Client: Which surface of the target does this nanobody cover?

Consultant: It covers a patch of strands, a neighboring helix and acidic loops on a bacterial BRO-N domain-containing protein. All structures and binding effects here are computed predictions, not laboratory measurements.

Client: The target sequence is: MSNLSVVHQQEVLGRSFKVYGTVDEPLFLAKDVAEWIGHTNLTVMMRMVEEEDKVLNNVSTLGGEQISTFITEDGIYEVLMQSRKPIAKQWKKEVKKILKNIRLNGGHVQIDREEES

The starting nanobody is: QVQLVESGGGMVQPGGSLRLSCAASGFTFSRSWMSWVRRAPGKGPEWVSTINLSGGSTSYADSVKGRFTISRDNAKNTLYLQMNSLKPEDTALYYCATLVVTRDTFEPHWGQGTQVTVSS

Computed backbone of the complex, before any changes:
């Protein structure tokens, strides 16, 4: 296993959505999460994240390697659930949908039992 | 107050091994991800390895993969780095690091470091 790599990237709600790590243990850049919901104080946002959901790791950029703060999947759901920003509910829905789709495409998963056509 | 104290560094020949330790206090060690970072002479900090709460998930920089093993003992509040097949380019000051929000910052906490020198 190498440095953290981007396992999925797309544009969501006008912002870059990057999933680092692995499909089973995704990690998200703390600064990206703050940008998704327009949170201007990263320190205040990170107080919503429990210690077990804060991770130091490396990110590869065009300018080189950088040590960065990441948040676990559980951590980003806690931020999005607690946020008073109107767009946070939309982000939570989008993130859940995208991660579900990635997992269905990236491994052996049971068929979803949704009843909709 | 968060304290991290690294130890176990020293001088070793290429191909040798060292085991670094980091004693942690002032935070709940067993609930924190822990990392090793190193700083070689004349260079900025380089991430080395990260370990989750239980030790079940680990990651390594490409430059050390297969040679270094991160581990932890939550009963002793201690983080370890087993370094095998050491090379001159591993020469650096090694820090253990964690993220704890103790004031108005989320900046990493790290200790004074322990020096590893690999030379013939």
């Amino acid at each position: 296993m190498s440095n953290l790599s981007v396992v999925h990237q797309q544009e969501v709600l006008g912002r870059s959505f990057k999933v680092y790590g692995t499909v089973d243990e995704p990690l998200f850049l703390a600064k990206d999460v703050a940008e998704w919901i327009g949170h201007t104080n990263l320190t205040v946002m990170m107080r919503m994240v429990e210690e077990e959901d804060k991770v130091l790791n490396n990110v590869s950029t065009l300018g080189g390697e950088q040590i960065s703060t990441f948040i676990t999947e559980d951590g980003i759901y806690e931020v999005l659930m607690q946020s008073r920003k109107p767009i946070a509910k939309q982000w939570k829905k989008e993130v859940k949908k995208i991660l579900k789709n990635i997992r269905l495409n990236g491994g052996h998963v049971q068929i979803d039992r949704e009843e909709e056509s | 107050q968060v304290q991290l104290v690294e130890s176990g560094g020293g001088m070793v020949q290429p191909g040798g091994s060292l085991r670094l330790s980091c004693a942690a206090s002032g935070f709940t060690f067993s609930r924190s991800w822990m990392s090793w970072v190193r700083r070689a002479p004349g260079k900025g900090p380089e991430w080395v390895s990260t370990i989750n709460l239980s030790g079940g998930s680990t990651s390594y920089a490409d430059s050390v993969k297969g040679r270094f093993t991160i581990s932890r003992d939550n009963a002793k509040n201690t983080l370890y780095l087993q370094m095998n097949s050491l090379k001159p380019e591993d020469t650096a000051l090694y820090y253990c690091a964690t993220l704890v929000v103790t004031r108005d910052t989320f900046e990493p906490h790290w200790g004074q470091g322990t020096q590893v020198t690999v030379s013939s």

Numbering runs sequentially along each chain, without an antibody scheme. Round one makes the binder replacement Ser32→Arg in CDR1, where serine only grazes target Glu51. What happens?

Consultant: Predicted affinity increases, and this becomes the parent sequence. Arginine lies against target Glu51 and forms a salt bridge, so its reach and positive charge probably suit this acidic loop.

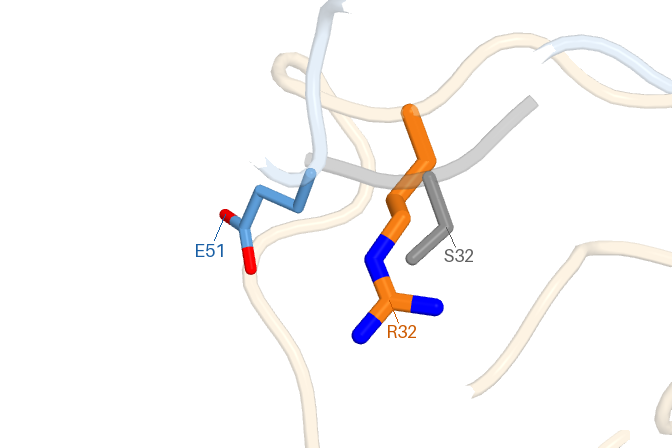
Ser32→Arg beside target Glu51, with the old side chain gray, the new one orange and target residues blue. In every panel, a dashed line is a polar contact in that particular model; the text follows the consensus of the predictions, so the two can differ.

Client: Round two tries Arg103→Tyr in CDR3. The arginine's backbone hydrogen-bonds to target Arg47.

Consultant: Predicted affinity is essentially unchanged, so the parent sequence stays. Tyrosine keeps the bond, which presumably depends little on the side chain.

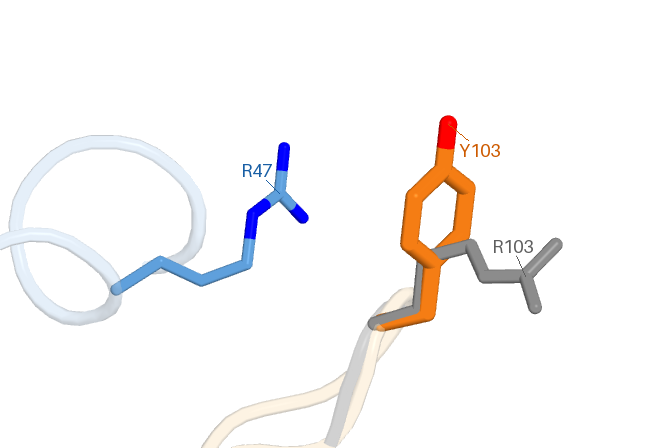
Arg103→Tyr beside target Arg47.

Client: Round three combines Arg31→Lys, Trp33→Ile, Ser35→Met and Leu99→Tyr. In CDR1, Arg31 and Trp33 bond to target Glu52, Trp33 also rests on target Glu25, Leu27, Val55 and Thr72, and Ser35 bonds to target Leu56's backbone. CDR3's Leu99 meets target Lys54, Val55, Leu56 and Thr69.

Consultant: Predicted affinity decreases sharply, and the set is dropped. No reliable binding arrangement emerges. Losing the broad tryptophan ring or crowding the strand could be responsible, but the effects are inseparable.

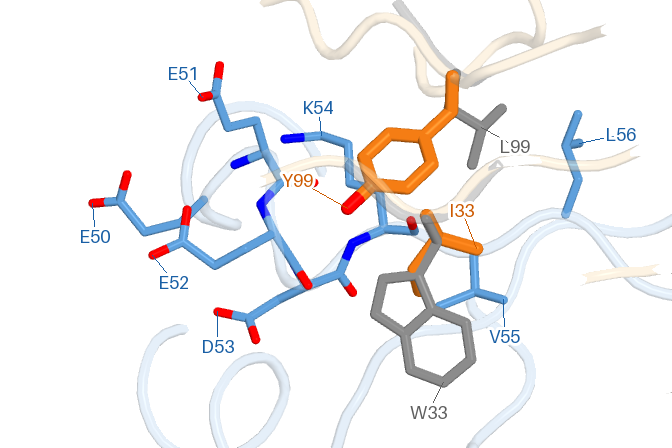
Trp33→Ile and Leu99→Tyr overlaid on the parent's pose, along target Glu50 through Leu56.

Client: Round four pairs Asn52→Arg in CDR2 with Thr98→Phe in CDR3. Asn52 hydrogen-bonds to target Glu25, while Thr98 brushes target Leu56.

Consultant: There is a large decrease in predicted affinity, so neither is kept. The complex cannot be modelled confidently; perhaps one or both larger side chains lack room.

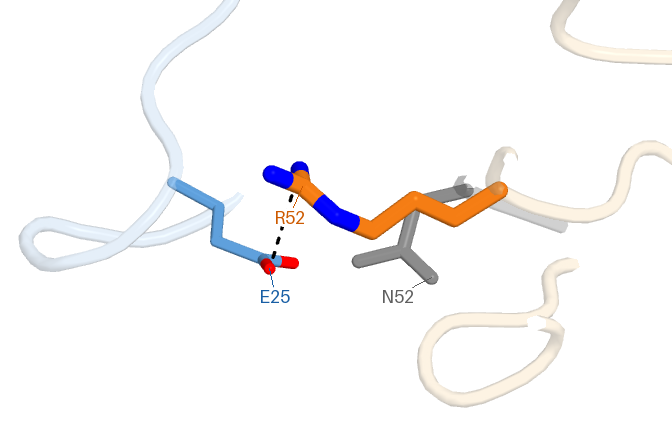
Asn52→Arg beside target Glu25.

Client: What about round five, Arg31→Lys with Glu107→Gly? Arg31 has a backbone hydrogen bond and a salt bridge with target Glu52. Glu107, in CDR3, has no lasting target contact.

Consultant: Predicted affinity increases, and both enter the parent sequence. Lys31 keeps only the backbone bond, and Gly107 makes no steady contact, so the contacts don't explain the gain. Glycine might relax the loop or remove an unfavorable charge.

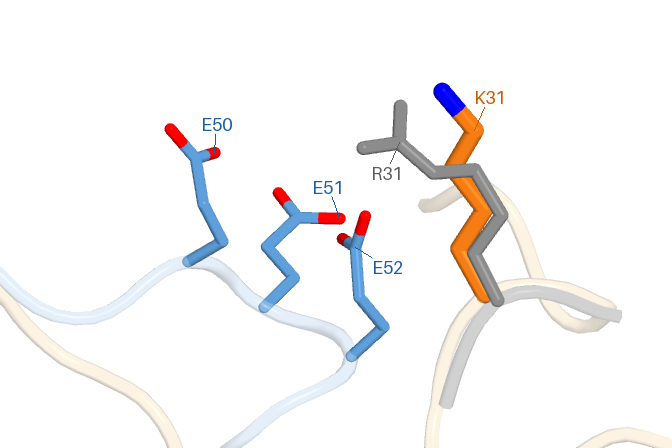
Arg31→Lys near target Glu50, Glu51 and Glu52.

Client: Round six changes CDR3 with Thr105→Ser and Phe106→Asp. Thr105 skims target Thr43, and Phe106 sits against target Leu42, Thr43, Met46 and Thr69.

Consultant: Predicted affinity holds roughly level, and the parent sequence stands. Ser105 still skims target Thr43, the only partner Asp106 retains, while binder Glu46 gains contact with target Met1. The ring appears less essential than its contacts suggest.

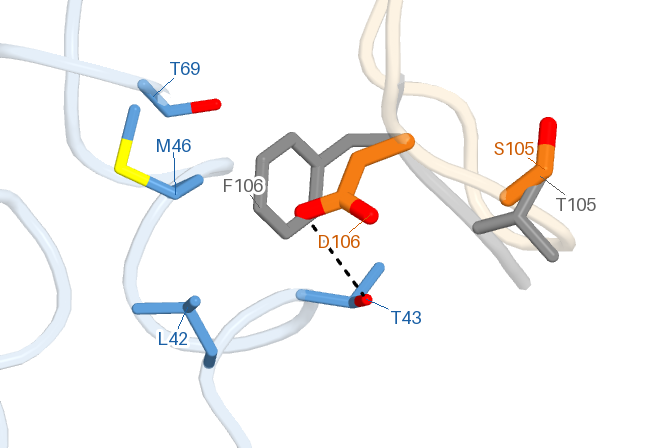
Phe106→Asp and Thr105→Ser near target Leu42, Thr43, Met46 and Thr69.

Client: Round seven brings Ser35→Tyr and Leu99→Ile. Ser35 bonds to target Leu56's backbone, and Leu99 lies along that same strand.

Consultant: Predicted affinity decreases steeply, and both are discarded. Without a dependable pose the cause is uncertain, but tyrosine may be too bulky where serine approaches the backbone.

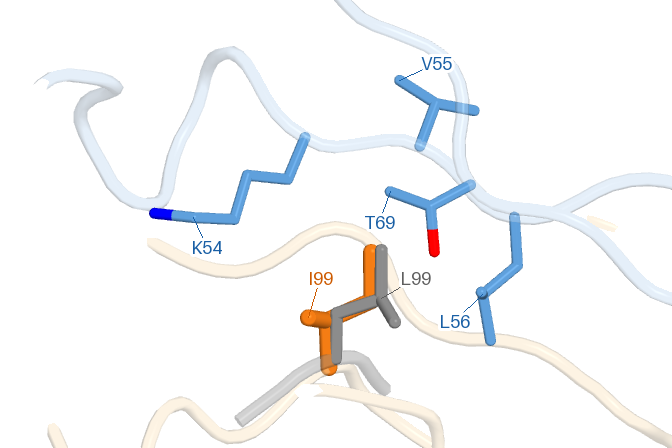
Leu99→Ile against target Lys54, Val55, Leu56 and Thr69.

Client: Round eight makes Thr50→Gln and Leu53→Lys in CDR2, plus Val101→Gln and Thr105→Gln in CDR3. Thr50 bonds to target Leu56's backbone, Leu53 touches target Glu52, Val101 meets target Arg47 and Lys54, and Thr105 grazes target Thr43.

Consultant: A large decrease in predicted affinity leaves the parent sequence in place. Yet Gln50 bonds to target Asn57, Lys53 forms a salt bridge with target Glu52, and Gln101 bonds to target Thr43, Arg47 and Lys54. These may not repay the cost of burying polar groups and losing both Thr50's bond and binder Ser59's bond to target Asn57.

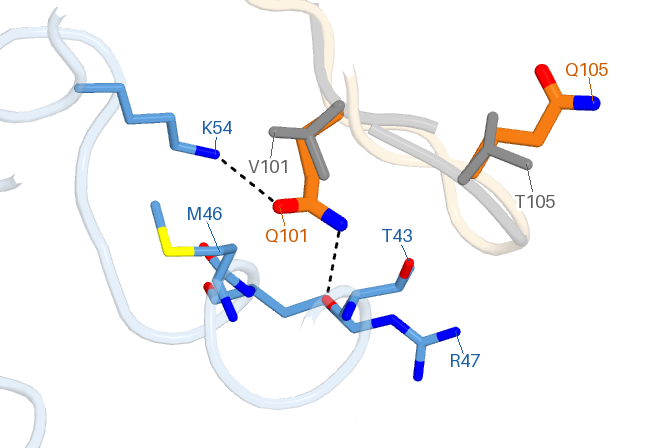
Val101→Gln and Thr105→Gln near target Thr43, Met46, Arg47 and Lys54.

Client: Round nine is Lys31→Arg alone. The lysine pairs backbone to backbone with target Glu52.

Consultant: Predicted affinity hardly moves, so lysine stays. Arginine restores the salt bridge, and binder Phe106 picks up target Lys54, without evident benefit. That points to Glu107→Gly as the likely source of round five's gain.

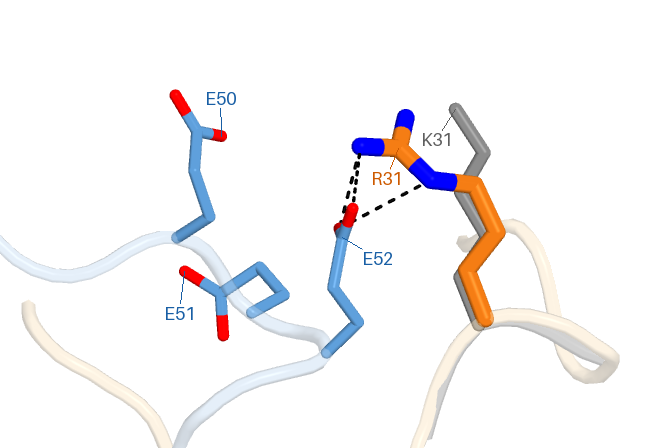
Lys31→Arg near target Glu50, Glu51 and Glu52.

Client: Round ten joins Ser35→Tyr with Arg103→Ala, at the residues hydrogen-bonded to target Leu56 and Arg47, respectively.

Consultant: Predicted affinity decreases greatly, and neither carries forward. The binder has no convincing placement. Tyr35 is the likelier cause, since it also appears in round seven and position 103 bonds through its backbone.

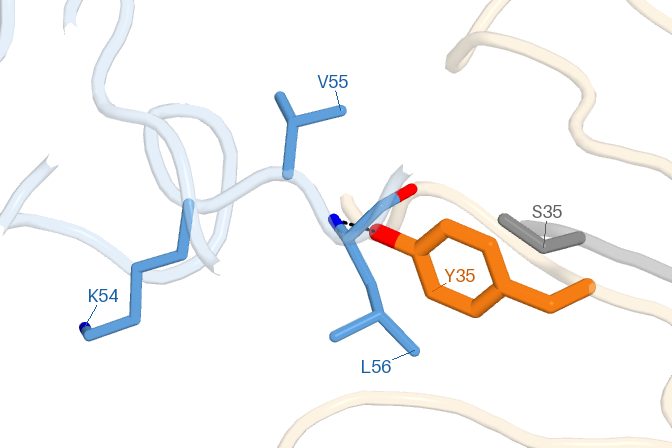
Ser35→Tyr beside target Lys54, Val55 and Leu56.

Client: Round eleven tries Asn52→Ser and Leu53→Arg. Asn52 bonds to target Glu25, and Leu53 leans on target Glu52.

Consultant: Predicted affinity decreases, so the parent sequence remains. Ser52 loses the bond, possibly because it is too short, and Arg53 touches target Glu52 without a compensating salt bridge. Binder Phe106 again reaches target Lys54.

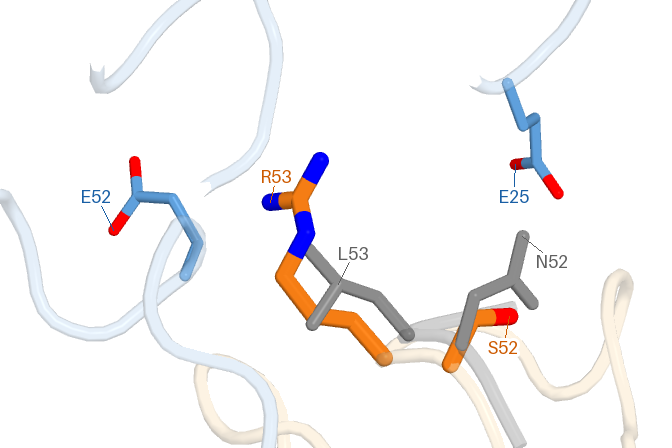
Leu53→Arg and Asn52→Ser near target Glu25 and Glu52.

Client: And round twelve, Trp33→Val with Ala97→Thr? Trp33 spans target Glu25, Leu27, Val55 and Thr72 and bonds to target Glu52's backbone. CDR3's Ala97 just reaches target Leu56.

Consultant: The pair brings a steep decrease in predicted affinity and is set aside. No trustworthy pose results. Valine offers neither tryptophan's broad face nor its hydrogen-bond donor, a plausible cause, though Thr97 may contribute.

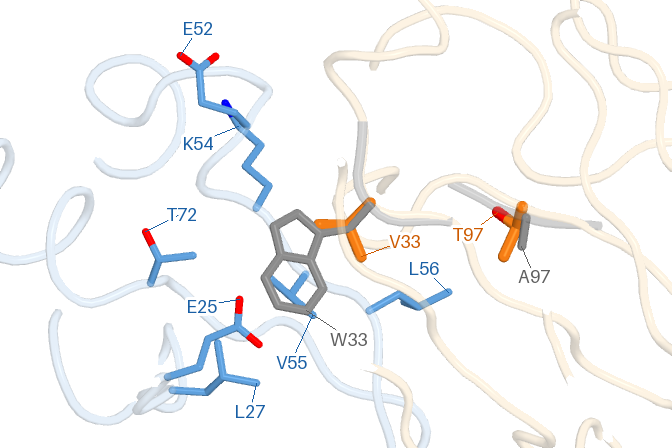
Trp33→Val and Ala97→Thr overlaid on the parent's pose, near target Glu25, Leu27, Glu52, Val55, Leu56 and Thr72.

Client: Round thirteen combines Arg32→His with CDR3's Leu99→Val, Thr102→Ser and Thr105→Ser. Arg32 forms a salt bridge with target Glu51, and Leu99 contacts target Lys54, Val55, Leu56 and Thr69. Both threonines brush the target helix.

Consultant: Predicted affinity increases, and all four join the parent sequence. His32 rests against target Glu51 and hydrogen-bonds to it. Val99 and the serines keep their predecessors' contacts, while framework Pro45 loses target Ile67. Smaller side chains may fit more comfortably, but no single replacement can take the credit.

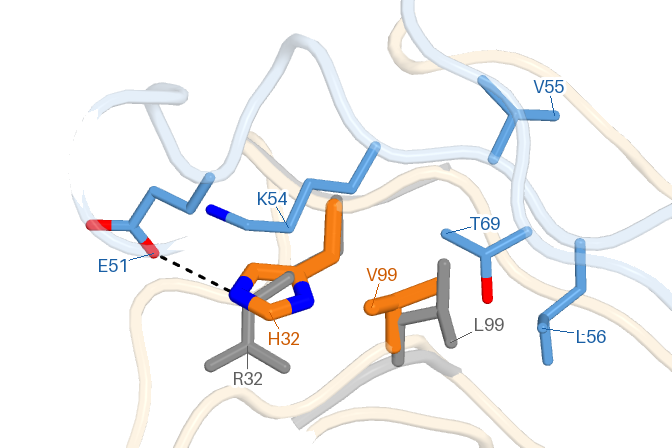
Leu99→Val and Arg32→His with target Glu51, Lys54, Val55, Leu56 and Thr69.

Client: Round fourteen makes Ser35→Arg, Ser57→Leu, Val101→Ile and Arg103→Lys. Ser35, CDR2's Ser57 and Arg103 bond to target Leu56, Glu25 and Arg47, respectively. Val101 nestles against target Met46, Arg47 and Lys54.

Consultant: Predicted affinity decreases sharply, and none is retained. The binding arrangement is uncertain. Crowding at position 35 would fit the methionine and tyrosine variants too, although each includes other replacements.

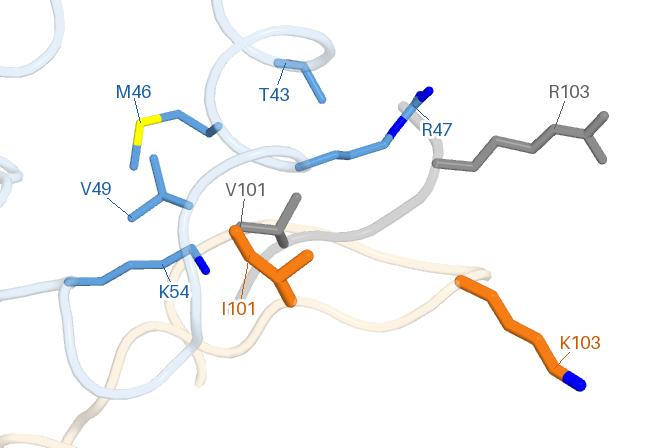
Val101→Ile and Arg103→Lys overlaid on the parent's pose, near target Thr43, Met46, Arg47 and Lys54.

Client: Round fifteen applies Lys31→Arg to the current parent sequence, where lysine touches target Glu51 and bonds to target Glu52's backbone.

Consultant: There is no appreciable change in predicted affinity, and lysine remains. Arginine keeps the backbone bond and trades the target Glu51 contact for a salt bridge with target Glu52. Either basic residue seems adequate.

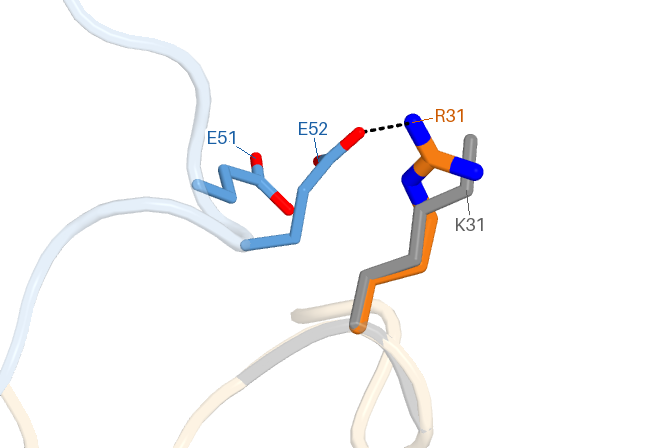
Lys31→Arg beside target Glu51 and Glu52.

Client: Round sixteen tries His32→Ser, Leu53→Arg, Val99→Leu and Asp104→Gly. His32 bonds to target Glu51, Leu53 touches target Glu52, Val99 covers the target strands, and CDR3's Asp104 grazes target Thr43 and Arg47.

Consultant: Predicted affinity decreases greatly, so the parent sequence is kept. Ser32 scarcely reaches target Glu51, Arg53 forms a salt bridge with target Glu52, and Leu99 and Gly104 preserve the old contacts. Despite new contacts elsewhere, including with target Met1, binder Val101 loses target Lys54 and binder Arg103 loses its bond to target Arg47. A looser hold on the acidic loop and a shifted CDR3 may both contribute.

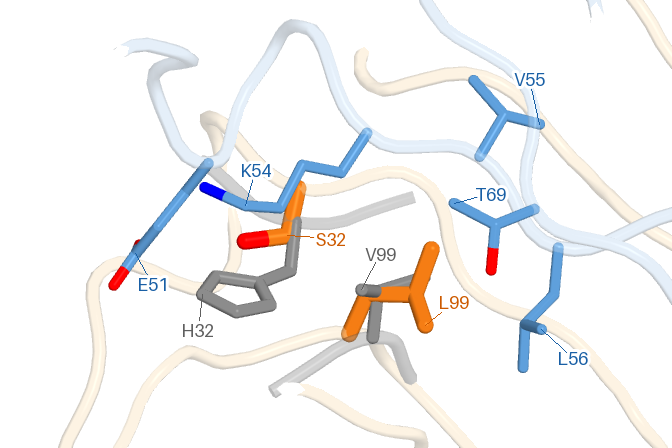
Val99→Leu and His32→Ser with target Glu51, Lys54, Val55, Leu56 and Thr69.

Client: Which design comes out best overall?

Consultant: Round thirteen's, with predicted affinity far above the start and a confidently modelled interface. It carries Arg31→Lys, Ser32→His, Leu99→Val, Thr102→Ser, Thr105→Ser and Glu107→Gly.

Its sequence is: QVQLVESGGGMVQPGGSLRLSCAASGFTFSKHWMSWVRRAPGKGPEWVSTINLSGGSTSYADSVKGRFTISRDNAKNTLYLQMNSLKPEDTALYYCATVVVSRDSFGPHWGQGTQVTVSS

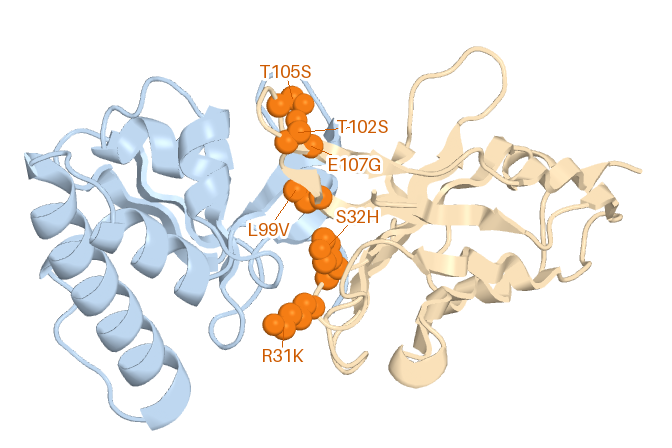
The whole final complex, target pale blue and binder pale orange, with side chains that differ from the start as orange spheres.

Client: So what does this target want from a binder?

Consultant: The predictions favor small hydroxyl residues, Ser35 and Thr50, bonding to target Leu56's backbone, with Trp33's broad ring alongside. Compact hydrophobic Val99 and Val101 cover the strands and helix, while framework Val37 and Trp47 meet target Ile67. The acidic loops suit histidine or arginine at binder position 32, lysine or arginine at 31, and hydrogen-bond partners at 52 and 57. Glycine appears preferable to glutamate at 107, while 103 and 106 tolerate some change.

The predictions argue against enlarging binder Ser35, shrinking Trp33, replacing Asn52 or adding long polar side chains merely to gain bonds, though each of those warnings rests on combined replacements.